Biochemist: This site on a flowering-plant coatomer WD associated region domain-containing protein mixes greasy helical surfaces, charges of both signs and loops. How does a minibinder cover the hydrocarbon without stranding polar groups away from water?

The target is: MSKVKEIYDNHIWKELEKEDAIPPEVYLNALGLFLRLDVRDVLDGFKDRLELLAARLTDQTRANRSLSDILIVWALAKVGETSMAHELLEGLKFRLSKMNKTKQQVMQKAIQLGEAVYEYAKGNYKQALCLLGSDFNAIDYKIIAASDEQIDVFNEVWCQPLLKTGQSSTAKEVIRKRIKVREGSPFTWRLQEKSYAMEGDAEALNAGQRAKMLESSYF

The 68-residue starting binder is: MDEELKKLGKEILGIDVDSVEDDEELKKAYYKLTISMLEYLAFKDDDGVYNNFKKLKDEFKKLLKKRR

Backbone model:
Amino acid sequence: MSKVKEIYDNHIWKELEKEDAIPPEVYLNALGLFLRLDVRDVLDGFKDRLELLAARLTDQTRANRSLSDILIVWALAKVGETSMAHELLEGLKFRLSKMNKTKQQVMQKAIQLGEAVYEYAKGNYKQALCLLGSDFNAIDYKIIAASDEQIDVFNEVWCQPLLKTGQSSTAKEVIRKRIKVREGSPFTWRLQEKSYAMEGDAEALNAGQRAKMLESSYF
Amino acid sequence: MDEELKKLGKEILGIDVDSVEDDEELKKAYYKLTISMLEYLAFKDDDGVYNNFKKLKDEFKKLLKKRR
């Protein structure tokens, strides 16, 4: 983690703080990094960096109905700027009321996800889970994103509330299905380890060993 | 230590940012690639994260060739 911070500070932030407006292609990826850190419960060492980025983005972001608006809502809520996060969500809802029916469907999905990540950032996991639904799949929100990789993190956002609210049977089934497509992710095996451990299942040991093997891999 | 990750870091950190400063498309690709490298270093995810890094690396290399 210290190496990741060093490279971020010296090769990303040092240049971004000089820019008048950070391009969406860049800040979207940076926010994606921070959300992935948060989902893995290791954001605390980067939180002041997220605060600096969020402050820059509130000045430049206005009317975009894209994934970047959703990530900005999450970031603002995470750093305690709840009034600004709420204003951004209300702004999206106001624009929804003025759109034609086709555009309303796109914006409604963005708003729905935005409200869920707001609650997730606040630690309101039961409310976040309610908003995400019982059969969430990030691919259904692809119309607001540039790629499958950019939206996949929200599948991980969905797994965390299930575990954190004690829905062990549902969590185990969801994570089992995810492993079939994410076998190379140490974090997916850590999620499975936790889901089995919640029920006292000895398979938690096997999942933990697979995660350790991937974390120690040279490739 | 993870020697392969160190090698990837040297490969990206060896790119002269000044040489790409006047090309906005190349500069944006450089920052995206660097962030994706950070994700791979941090998470050791050999699926989506590594595949995204590899994709962005290929895109950056193509942009470098086009400058010639």

Structural biologist: We can compare each candidate with the working design, the best so far. Every structure and effect here is predicted, and none is measured.

Biochemist: Take binder edits K27R+T34S+D45P. K27 pairs with target E19, T34 touches target I12, and D45 hydrogen-bonds to target S185. Verdict?

Structural biologist: Predicted to be severely detrimental. No reliable pose emerges. Proline removes a hydrogen-bonding side chain and constrains the loop, but any of these edits could be responsible.

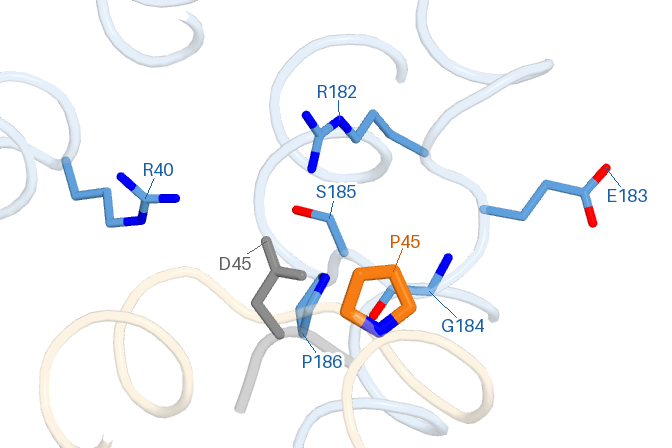
D45P laid onto the earlier pose near target G184, S185 and P186, with the old side chain gray, the new one orange and target residues blue. Throughout, dashed lines are the polar contacts of just the one model drawn; some don't hold up in repeat predictions, and the text doesn't count them.

Biochemist: In F43E+K44F+K57L, F43 lies against target L33, R36, L37 and R40, K44 hydrogen-bonds to target E215's backbone, and K57 has no steady partner. Better, worse or tie?

Structural biologist: Better, by prediction, so this becomes the working design. The pose shifts. E43 forms a salt bridge with target R40 and hydrogen-bonds to target S185 and the F187 backbone. E43 and F44 meet target P186, and L57 meets target H11. Carboxylate plausibly suits that polar corner, though the credit is shared.

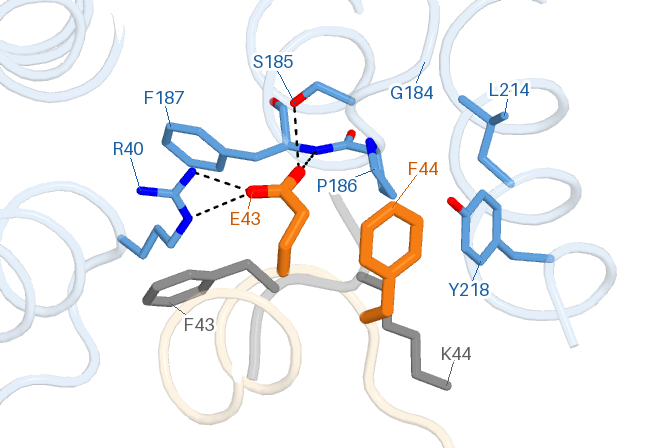
F43E+K44F beside target R40, S185, P186 and F187.

Biochemist: With I12F+A42V+N52R, binder I12 and N52 lack steady contacts, while A42 grazes target M1, V4, L37 and R40. Is this a stronger binder?

Structural biologist: Yes, predicted stronger, and these edits carry forward too. V42 nestles against target V4, L37 and R40, R52 hydrogen-bonds to target F219's backbone, and F12 finds no steady partner. Fuller packing and the new hydrogen bond may both help.

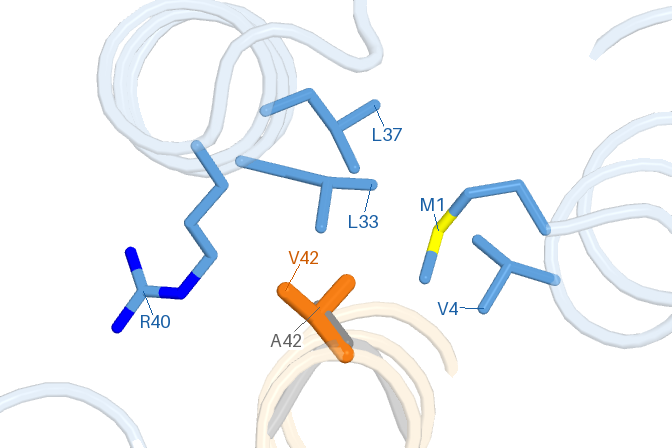
A42V among target M1, V4, L33, L37 and R40.

Biochemist: Your verdict on Y31V+Y50E+K54I? Y31 spans target I12, E15, I22, P23 and V26. Y50 touches target K3 and I7, and both Y50 and K54 engage target E6.

Structural biologist: Detrimental in the model. V31 keeps only target V26, E50 only target K3, and I54 touches target I7. Losing broad aromatic surfaces and the polar links to target E6 probably costs.

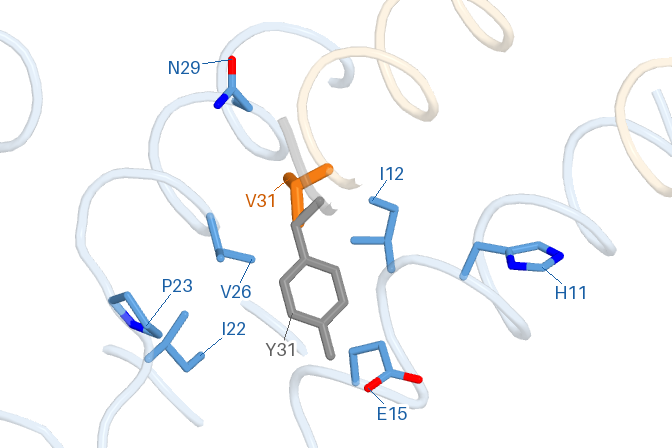
Y31V near target I12, E15, I22, P23 and V26.

Biochemist: How would you tag Y30H+K32Q+L38V? Y30 hydrogen-bonds to target H11, K32 pairs with target E25, and L38 sits among target V4, I7, Y8 and L33.

Structural biologist: Worse, as computed. H30 and V38 keep those partners, but Q32 gives up the salt bridge. That loss, or looser filling by the shorter valine, could explain it.

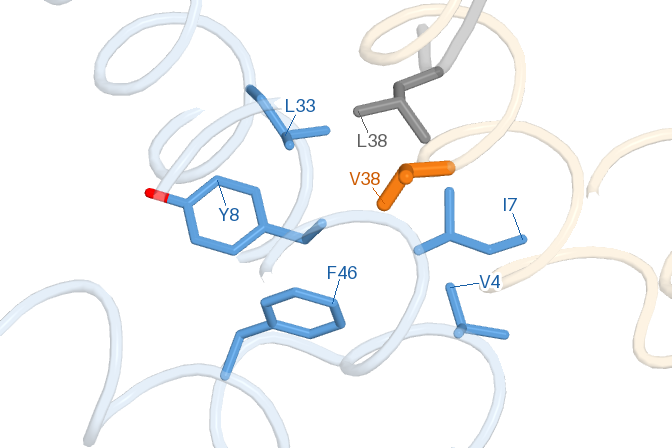
L38V with target V4, I7, Y8 and L33.

Biochemist: Does E39V+F44T+D47G bind more strongly? E39 pairs with target R36, F44 covers target P186 and L214, and D47 pairs with target K3.

Structural biologist: No, predicted weaker. V39 touches target R36 and R40 without offering a charge, T44 meets target E215, and G47 has no steady contact. Lost salt bridges and aromatic packing are plausible causes.

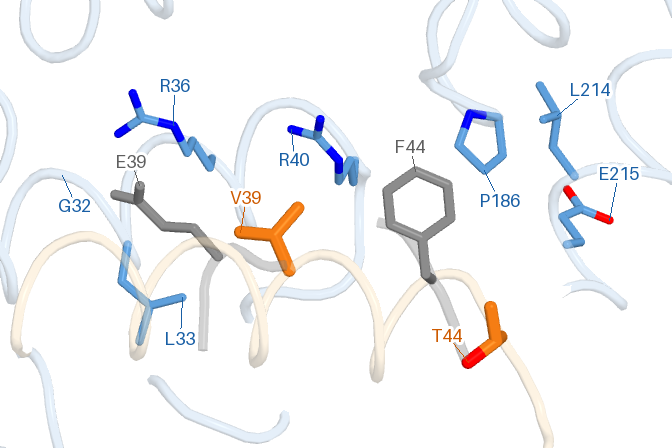
E39V+F44T near target R36, R40, P186, L214 and E215.

Biochemist: Consider L38R+Y40R+E43N. L38 occupies the hydrophobic patch, Y40 rests on target F219, and E43 links target R40 to the S185 loop. Verdict?

Structural biologist: Heavily detrimental, by prediction, with no trustworthy placement. Burying arginine among hydrophobic residues may be costly, as may neutralizing E43, but the effects cannot be separated.

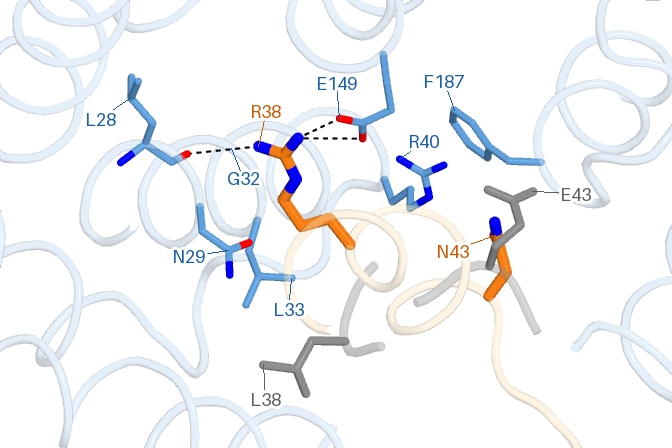
E43N+L38R with target N29, L33, R40 and F187.

Biochemist: Y40Q+E43P+F53Y also replaces those Y40 and E43 contacts, along with F53, which skims target F219. Better, worse or tie?

Structural biologist: Modelled as worse. Q40 meets target Y218, while P43 and Y53 hold no steady contacts. Proline cannot reproduce glutamate's polar network and may distort the helix end.

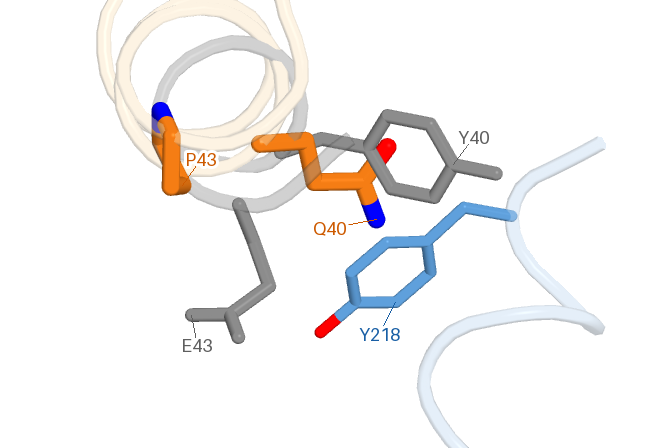
E43P+Y40Q near target Y218, with the old binder laid onto the new pose.

Biochemist: In D46S+G48E+V49T, D46 touches target S217, G48 has no steady partner, and V49 touches target F219. Any stronger?

Structural biologist: No, predicted about equivalent, so the working design stays. S46 and T49 only brush the target's tail, and E48 gains no partner. The original contacts seem to contribute little.

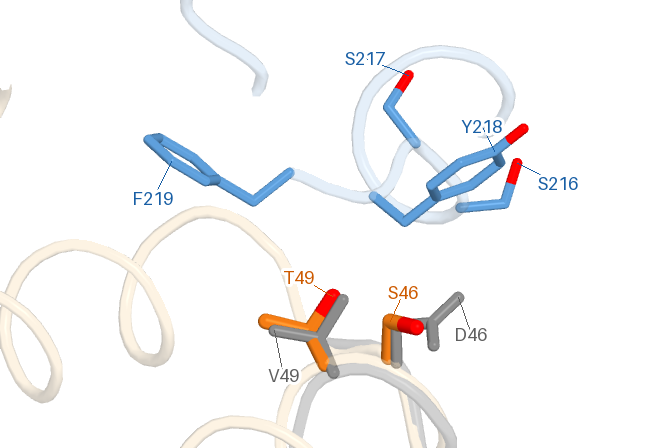
D46S+V49T beside target S216, S217, Y218 and F219.

Biochemist: D45 and D47 both pair with target K3, and D46 meets target S217. Verdict on D45Y+D46N+D47G?

Structural biologist: Roughly neutral in the prediction, and not kept. Y45 hydrogen-bonds to target K3 and touches target F219, while N46 and G47 contribute little contact. Binder E43 loses target P186 and F187 but pairs with target R182. Gains may offset losses.

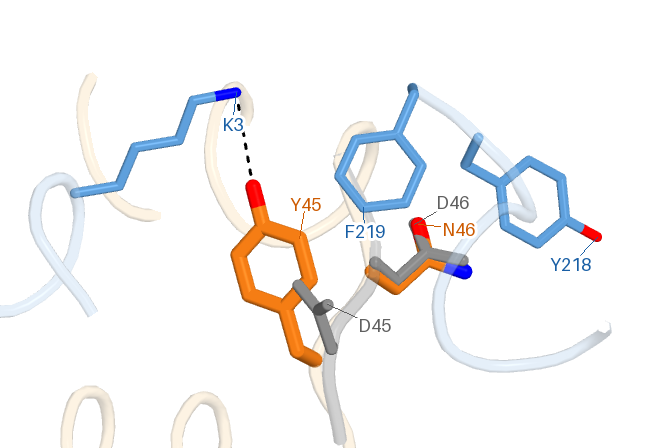
D45Y+D46N near target K3, Y218 and F219, with the old binder laid onto the new pose.

Biochemist: Which tag for E39R+R52L+L57I? E39 pairs with target R36, R52 reaches target F219's backbone, and L57 touches target H11.

Structural biologist: Worse, the model says. R39 hydrogen-bonds to target N29 but puts positive charge beside target R36. L52 loses the backbone bond, while I57 retains its partner. Repulsion and the missing bond are likely contributors.

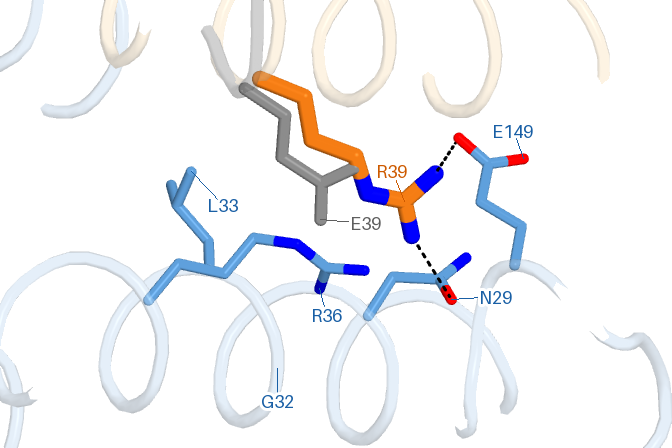
E39R near target N29, L33, R36 and E149.

Biochemist: D46, R52 and K54 contact target S217, F219 and E6, respectively. Is D46T+R52F+K54H stronger?

Structural biologist: No, expected to be weaker. All three replacements make only glancing contact. Since other candidates tolerate replacing D46, I suspect the loss of R52's hydrogen bond or K54's salt bridge.

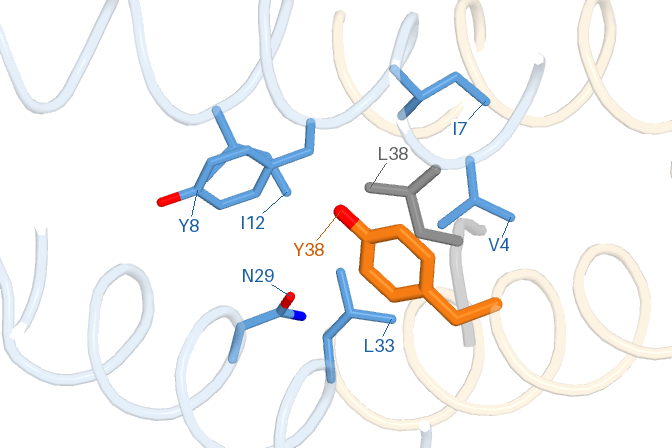
L38Y with target V4, I7, Y8, I12, N29 and L33.

Biochemist: And Y30L+L38Y+Y50S? Y30 and Y50 hydrogen-bond to target H11 and E6, respectively, and L38 fills the patch around target Y8. Verdict?

Structural biologist: Predicted to be severely detrimental, with no dependable pose. Tyrosine may crowd the patch, while the other edits remove aromatic surfaces.

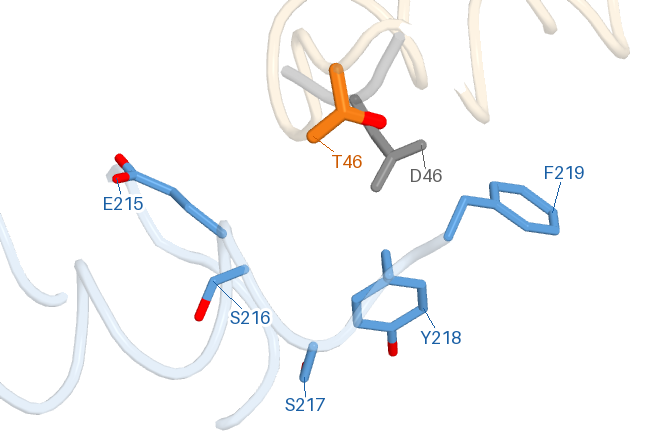
D46T beside target E215, S217, Y218 and F219.

Biochemist: For L41F+D46Y+R52V, L41 grazes target V4 and I7, D46 touches target S217, and R52 bonds to target F219. Better, worse or tie?

Structural biologist: Computed to be worse. F41 meets target K3 and I7, and Y46 hydrogen-bonds to target L214's backbone. However, V52 has no steady partner, binder K28 loses target E25, and binder Y31 loses target I12. Those losses may outweigh the added packing.

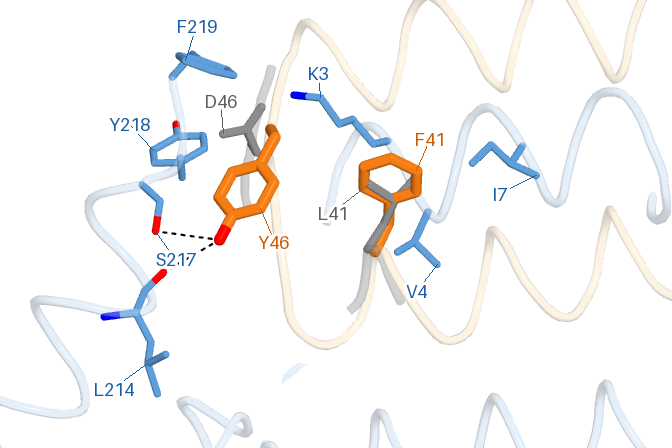
D46Y+L41F near target K3, I7, L214, S217 and Y218.

Biochemist: Does K27Y+K28T+Y40M strengthen binding? K27 hydrogen-bonds to target A21's backbone, K28 pairs with target E25 and touches target P23, and Y40 rests on target F219.

Structural biologist: No, predicted about equivalent, and not adopted. Y27 loses steady contact, T28 still touches target E25, and M40 meets target Y218. These positions appear tolerant.

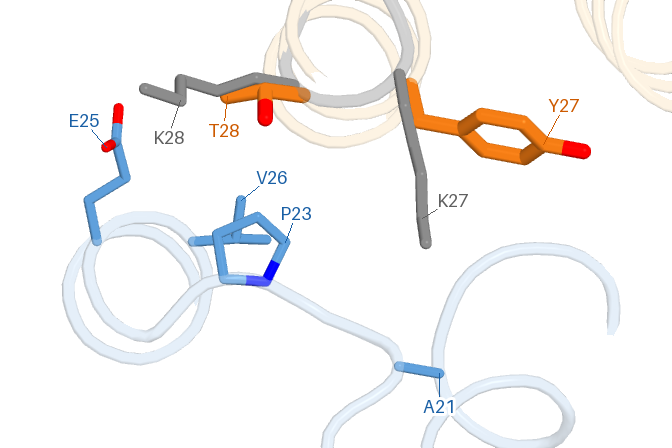
K28T+K27Y beside target A21, P23, E25 and V26.

Biochemist: Which design comes out best overall?

Structural biologist: The one combining F43E+K44F+K57L with I12F+A42V+N52R. It is predicted to be far better than the start, with a confidently modelled interface.

Its sequence is: MDEELKKLGKEFLGIDVDSVEDDEELKKAYYKLTISMLEYLVEFDDDGVYNRFKKLLDEFKKLLKKRR

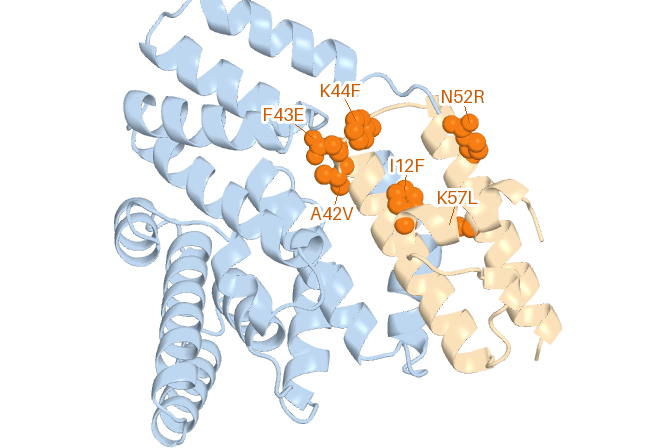
The whole final complex, with the target pale blue, the binder pale orange and side chains that differ from the start as orange spheres.

Biochemist: So what does this target want from a binder?

Structural biologist: The predictions favor a hydrophobic face on the binder's second helix: aromatic Y31 across target I12 and V26, aliphatic I35 and L38 around target L33, and compact V42 against target V4 and L37. Beside it, they favor acidic E39 and E43 facing target R36 and R40, with E43 also accepting hydrogen bonds from the target's loop.

Support appears to come from F44 on target P186, Y30 and L57 on target H11, Y50 and K54 at target E6, and R52 at target F219's backbone. Because the edits come in groups, each individual preference is an inference.

Binder positions 27, 28 and 45 through 49 look more forgiving, although the candidate with proline at 45 fares badly. The predictions argue against shrinking binder Y31 or Y50, changing the size or charge of L38, removing the acids at 39 and 43, or making R52 hydrophobic.